# An antibody Fv against a Fe3+ hydroxamate ABC transporter substrate-binding protein

An isoleucine just past the target's first strand sits where both antibody chains meet, with side chains resting on it and a hydrogen bond to its backbone. The target is a Fe3+ hydroxamate ABC transporter substrate-binding protein from Eubacteriales, possibly a single domain of it.

Target sequence: MKQIYICNGCGKKINGKEQDFLHVQKEWGYFSSKDMELHEFYLCEECYDKLLSVLEIPVKIEEVTEV

Starting Fv: VH: EVQLLESGGGVVQPGGSLRLSCAASGFIVIDDVMNWVRQAPGRGLEWVSAISGIRANTYYADSVKGRFTISRDNSKNTLYLQMNSLRAEDTAVYYCAKSFYPLGGLITDEDRDYWGQGTLVTVSS VL: DIVMTQSPLSLPVTPGEPASISCRSSQSDPGEPPSDLIDWYLQKPGQSPQLLIYLVDERLSGVPDRFSGSGSGTDFTLKISRVEAEDVGVYYCMQDKRGRLTFGQGTRLEIK

Here is the predicted structure of the unmutated complex.
Amino acid sequence: MKQIYICNGCGKKINGKEQDFLHVQKEWGYFSSKDMELHEFYLCEECYDKLLSVLEIPVKIEEVTEV
Amino acid sequence: EVQLLESGGGVVQPGGSLRLSCAASGFIVIDDVMNWVRQAPGRGLEWVSAISGIRANTYYADSVKGRFTISRDNSKNTLYLQMNSLRAEDTAVYYCAKSFYPLGGLITDEDRDYWGQGTLVTVSS
Amino acid sequence: DIVMTQSPLSLPVTPGEPASISCRSSQSDPGEPPSDLIDWYLQKPGQSPQLLIYLVDERLSGVPDRFSGSGSGTDFTLKISRVEAEDVGVYYCMQDKRGRLTFGQGTRLEIK
Repeated sequence: MKQIYICNGCGKKINGKEQDFLHVQKEWGYFSSKDMELHEFYLCEECYDKLLSVLEIPVKIEEVTEV
Repeated sequence: EVQLLESGGGVVQPGGSLRLSCAASGFIVIDDVMNWVRQAPGRGLEWVSAISGIRANTYYADSVKGRFTISRDNSKNTLYLQMNSLRAEDTAVYYCAKSFYPLGGLITDEDRDYWGQGTLVTVSS
Repeated sequence: DIVMTQSPLSLPVTPGEPASISCRSSQSDPGEPPSDLIDWYLQKPGQSPQLLIYLVDERLSGVPDRFSGSGSGTDFTLKISRVEAEDVGVYYCMQDKRGRLTFGQGTRLEIK
């Protein structure tokens, strides 16, 4: 079964076998103007980094060890 | 069993108005990006307008902005193009089309484009 | 605005021989990344357009494997490895950029 991901940020194809990416699913709730809406999008790593650059407080980054 | 059936074409004088309809079956128009694409006689394809998603975001080619309005009636699963202030250069076959690209960013084997057979609009003086 | 420029505009081909069609996007502004939303359509005589290739190089299900797409940045190519009589028609490249679609001028492929 063929599945192809496209980055919503830049319109480039994401090769899921060679590139990790961000998948967001957000169901908005009662206190939002978007109540009852499910929003979904994909970002490649480069577009994720661009998103991080506009955040006022940096994301928390922790090294994941040992599996 | 997807079908797109355009109607509402005809002959109209410059400055006149027409409303095109596109009845869809086999899928839900609110779930997709829907387009109008036109082709003047003997000429290439020209995108006209699009409407997408539950919020009905609309897009227009500069050549029609302010004169054409895309809309849909979700209860009838039908797409419309209201064309006002028509000009001779608007003469074309108008196609209704469902975009290949689904909303979001995931394409599967089930995704396809669909096109109607077109409806002719002639603007003649 | 984006302009898609196809070359050649007329392409007479002997059956069984290869064909190649080029498409160049006039994009971009500096700093705006290119996208992979580049499609190829065929319009056979008297028919509505039909999609052949999407995302530069992905063949739509049911399209024969003699059709292939390639390219990156602003330069894209559709190739037909061995032209058949059923391939006659006008080929269009198309770019989708932020919901606005731009078609090339079309390339008329004919059997000579």

All structures and binding outcomes here come from prediction, not measurement. Binder residues carry HC (heavy chain) or LC (light chain), unprefixed residues are the target's, and numbering is sequential along each chain. Each design mutates the reference, the best binder so far, which is initially the starting Fv.

## The CDR-H3 backbone and CDR-H2

The first design is HC G105A + HC T108D + LC L55Q. HC G105 makes a backbone hydrogen bond with the isoleucine, I6, HC T108 grazes K2 and Q3, and LC L55 rests against I6 and K13. Modeling suggests that the binder loses much of its affinity, and no reliable complex emerges. Crowding at the glycine or a polar group beside I6 could be responsible, but the mutations cannot be separated.

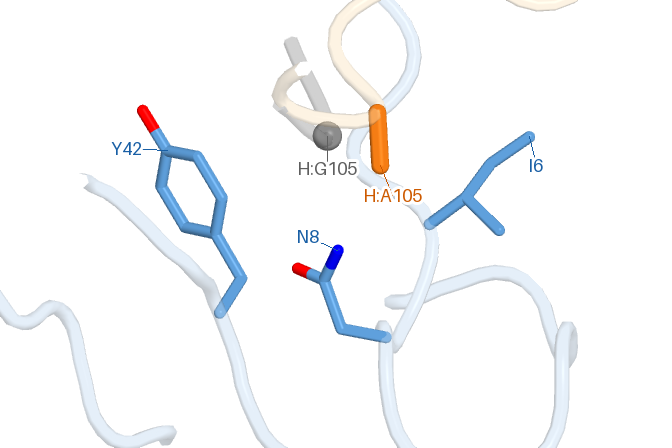
HC G105A near I6, N8 and Y42, with the old side chain in gray, the new one in orange and target residues in blue. These views use one predicted model apiece and draw its polar contacts as dashes; only those that persist from model to model count as bonds in the text.

HC R55K changes the CDR-H2 arginine that forms a salt bridge with E37. For this binder, it is predicted to be binding-neutral, and the reference stays. Lysine keeps the bridge, and LC P34 gains a backbone hydrogen bond to K12. Either positive side chain seems to serve.

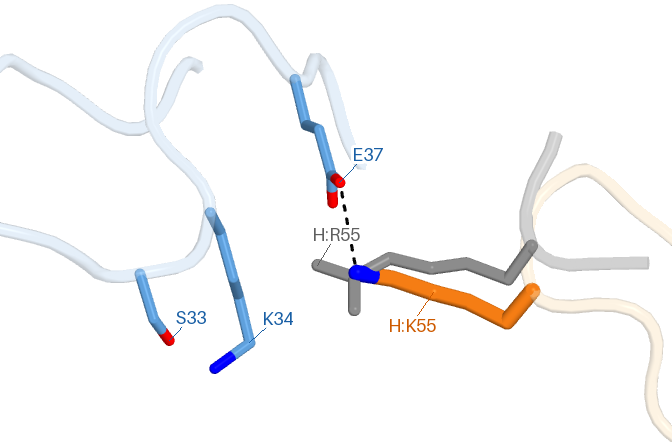
HC R55K with S33, K34 and E37.

## CDR-H3 along the target's N terminus

HC Y101N replaces a tyrosine lying against I6. Taken alone, this variant may well bind less tightly than the reference, according to the model. Asparagine hardly reaches I6, and despite some new LC packing, the HC D109 hydrogen bond to K2 and the LC Y54 contact with I4 disappear. A small polar group probably covers the isoleucine poorly.

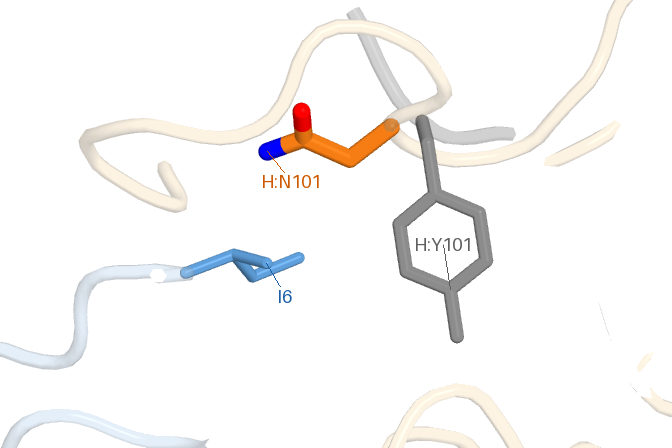
HC Y101N beside I6.

In HC G104D + HC D109S, the glycine lies at the edge of N8 and E40, while the aspartate contacts K2 and hydrogen-bonds to its backbone. Predicted affinity stands below that of the reference, with no dependable placement. A new carboxylate may repel E40, and serine may hold K2 less well.

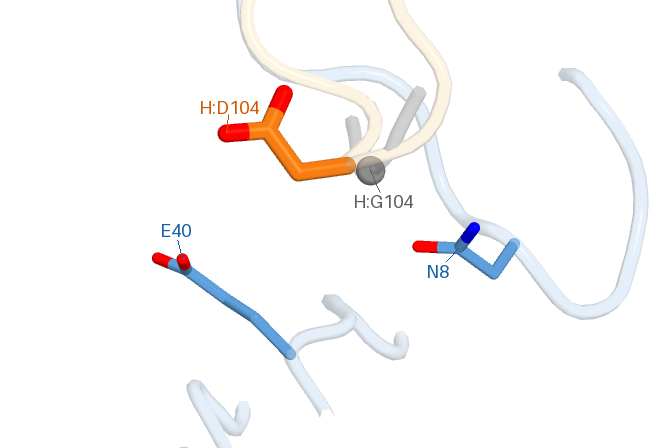
HC G104D with N8 and E40.

HC I107L alters a residue that pairs with the I4 backbone and leans on I6. As a result, affinity is predicted to rise, and this design becomes the reference. Leucine keeps the backbone bond and now packs against I4, where LC L55 also takes over from LC Y54. Moving the branch point away from the backbone plausibly improves the fit in this hydrophobic patch.

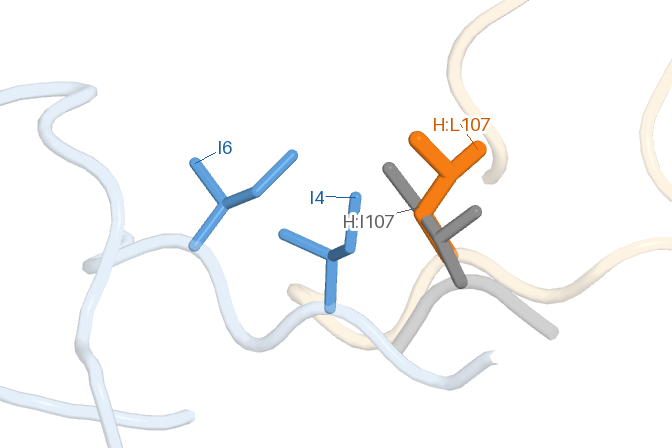
HC I107L with I4 and I6.

HC Y101W + HC D109S changes the tyrosine on I6 and the aspartate that now touches M1 and K2 and bonds to the K2 backbone. Modeling suggests a large loss of affinity, and the binder has no convincing position. Tryptophan may be too bulky, or the aspartate may be missed.

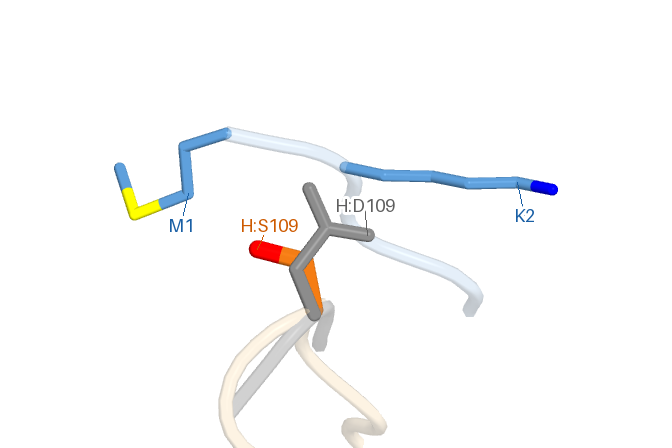
HC D109S with M1 and K2.

HC R55N + HC G105K + HC D109M alters the E37 partner, which also sits near the like-charged K34, the glycine paired with I6, and the aspartate on M1 and K2. The combination is predicted to hinder binding severely, leaving no trustworthy complex. Removing two charges while putting a long side chain at a close backbone contact offers several possible causes.

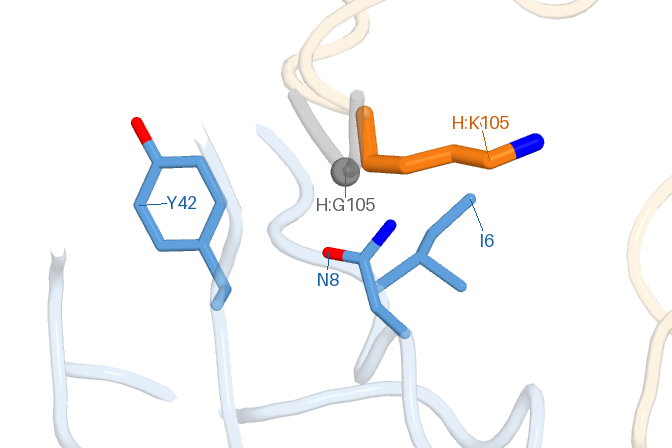
HC G105K with I6, N8 and Y42.

HC D109R + LC S35R replaces that same aspartate and a serine that skims C10, G11 and K12. In the model, this variant may well bind far less tightly than the reference. HC R109 only brushes M1 and K2, LC R35 finds no lasting partner, and LC D36 loses its backbone bond with G11. Both arginines approach lysines, so repulsion is a reasonable inference.

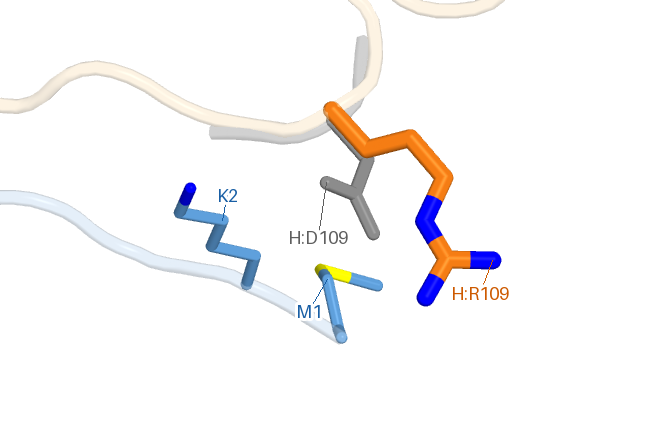
HC D109R with M1 and K2.

## The E40 edge and the light-chain loops

HC G104N adds a side chain where glycine makes only glancing contact with N8 and E40. Predicted affinity stands level with that of the reference, which is retained. Asparagine packs against E40 and hydrogen-bonds to it, and HC L103 gains a backbone bond to N8, while HC D109 stops packing against M1. The new bonds may merely repay the cost of stripping water from polar groups.

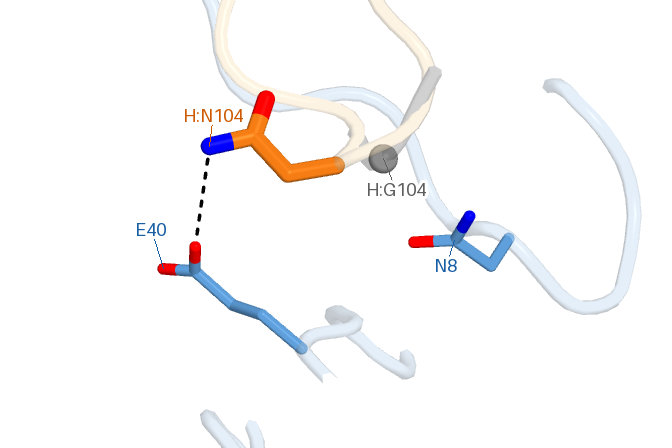
HC G104N with N8 and E40.

HC Y101W + LC S35W + LC D57Y changes the tyrosine on I6, the serine beside C10 to K12, and an aspartate salt-bridged to K13. Much of the predicted affinity is lost, and no credible binding mode remains. Added bulk and the removal of a K13 partner are both plausible causes.

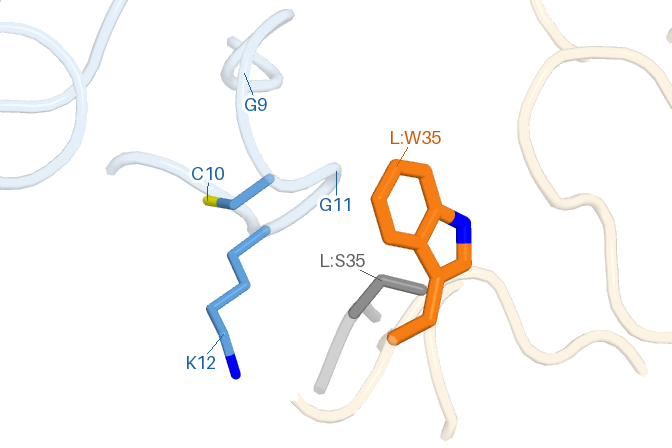
LC S35W with G9, C10, G11 and K12.

HC R112E + LC P34V replaces an arginine with no persistent target contact and a proline lightly touching C10 and K12. Modeling suggests that the binder gains affinity, and this becomes the reference. LC V34 makes a backbone hydrogen bond to K12, and K13 gains packing from LC D36 and a backbone bond with LC L55. HC E112 remains off the interface. Removing proline may let CDR-L1 settle, or the added negative charge may suit the lysine-rich site.

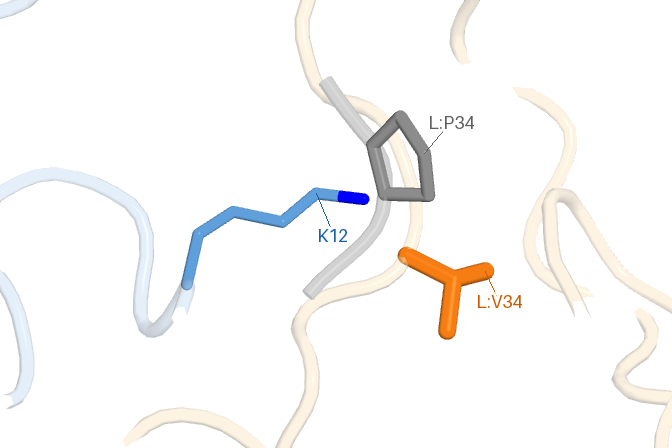
LC P34V beside K12.

In HC G104Q + LC G31D + LC Y54E, the HC glycine borders N8 and E40 to Y42, the LC glycine grazes K50, and the framework tyrosine now hydrogen-bonds to K2. For this binder, the set is predicted to hinder binding. Glutamine packs against E40 without a hydrogen bond, and neither new acid engages the target steadily. HC Y101 leaves I6 and LC L55 leaves I4, which may outweigh new contacts from HC P102 to I6 and LC R59 to K2. Negative charge alone is apparently not enough.

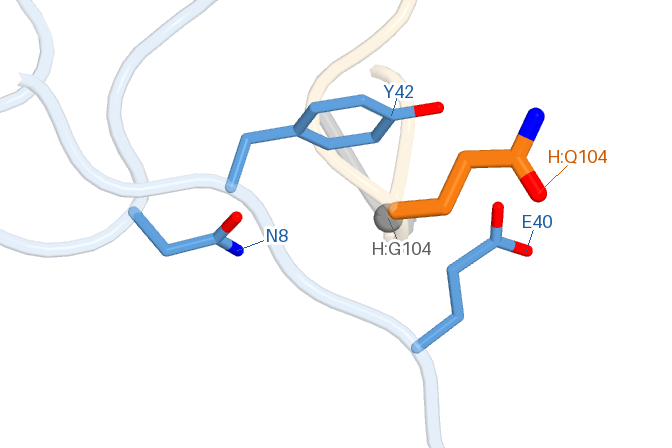
HC G104Q with N8, E40 and Y42.

## The base and tip of CDR-H3

HC F100L + HC G104N + HC D113E changes the glycine near N8 and E40, plus two residues without steady target contacts. The model indicates that this variant may well bind more tightly, and it becomes the reference. The asparagine's contacts with E40 and the HC L103 bond to N8 return, while LC D36 loses a salt bridge with K12. HC L100 and HC E113 stay clear of the target. Since HC G104N alone was neutral in an earlier background, the gain may involve loop shape, but the contacts do not settle this.

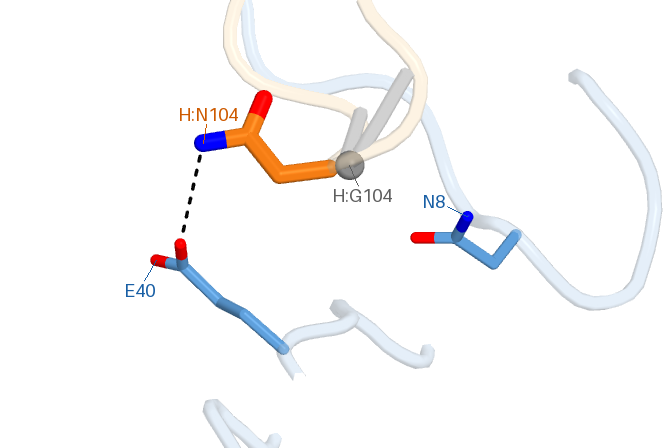
HC G104N with N8 and E40.

HC Y101G + HC N104D + LC L37Y alters the tyrosine on I6, the asparagine bonded to E40, and a leucine just reaching I6 and G11. Predicted affinity stands far below that of the reference, and the complex cannot be placed reliably. Glycine would uncover I6, and aspartate would trade a hydrogen-bond donor for a charge like that of E40.

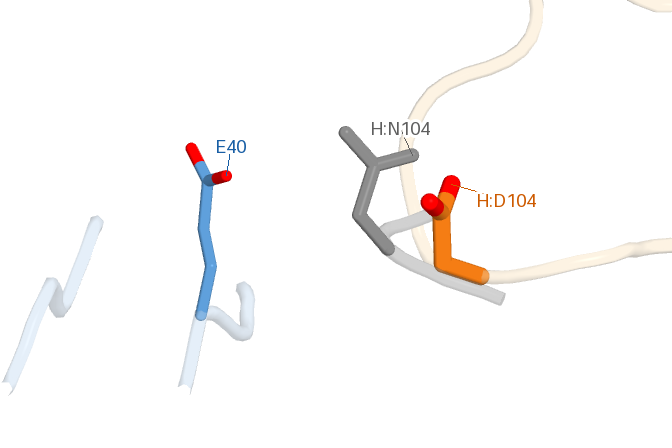
HC N104D beside E40.

HC L103I + HC L106Y + HC L107F replaces three leucines. The first bonds through its backbone to N8, the second lies across Q3, Y5 and Y42, and the third pairs with I4 and covers I4 and I6. As a result, predicted affinity is lost. Both aromatics keep the old contacts, HC Y106 adds a hydrogen bond to Q3, and there are gains at M1, K12 and, through LC Y54, I4. However, HC I103 scarcely meets N8, and LC L55 and LC E58 come off I4. The larger rings may disturb the fit between the chains.

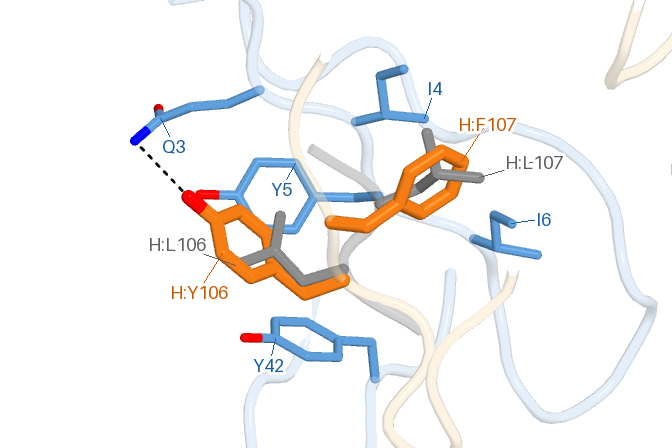
HC L106Y + HC L107F with Q3, I4, Y5, I6 and Y42.

## The assembled interface

The best design carries HC F100L + HC G104N + HC I107L + HC R112E + HC D113E + LC P34V. It is predicted to bind far better than the starting Fv, with a confidently modeled interface.

Final Fv: VH: EVQLLESGGGVVQPGGSLRLSCAASGFIVIDDVMNWVRQAPGRGLEWVSAISGIRANTYYADSVKGRFTISRDNSKNTLYLQMNSLRAEDTAVYYCAKSLYPLNGLLTDEDEEYWGQGTLVTVSS VL: DIVMTQSPLSLPVTPGEPASISCRSSQSDPGEPVSDLIDWYLQKPGQSPQLLIYLVDERLSGVPDRFSGSGSGTDFTLKISRVEAEDVGVYYCMQDKRGRLTFGQGTRLEIK

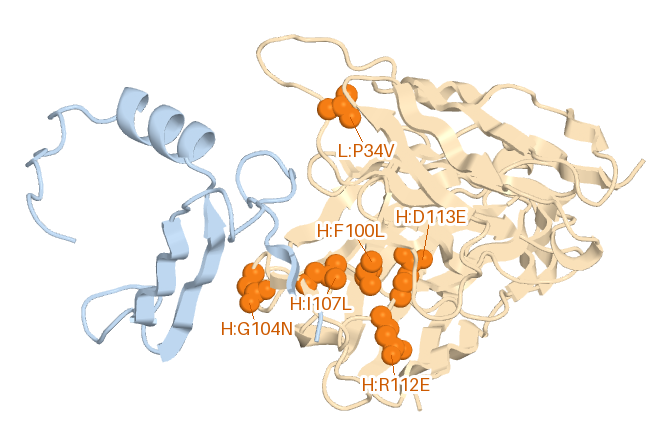
The final complex, with the target in pale blue, the binder in pale orange and side chains that differ from the start as orange spheres.

The predictions favor a CDR-H3 that pairs with the target's backbone, through HC G105 at I6 and HC L107 at I4, and covers the neighboring side chains. Leucine at HC 107 and tyrosine at HC 101 have the most direct support, with HC L106 and LC L55 completing the packing.

Around this core, they favor acids facing lysines: HC D109 at K2, LC D57 and LC E58 at K13, and LC D36 along G11 to K13, beside LC V34. E37 takes arginine or lysine at HC 55, and E40 accommodates a neutral asparagine at HC 104.

They disfavor a small polar residue at HC 101. On weaker evidence, drawn from combined mutations, they also argue against replacing HC G105 or HC D109, putting aspartate beside E40, placing arginines near K2 and K12, and adding larger aromatics around I4 and I6.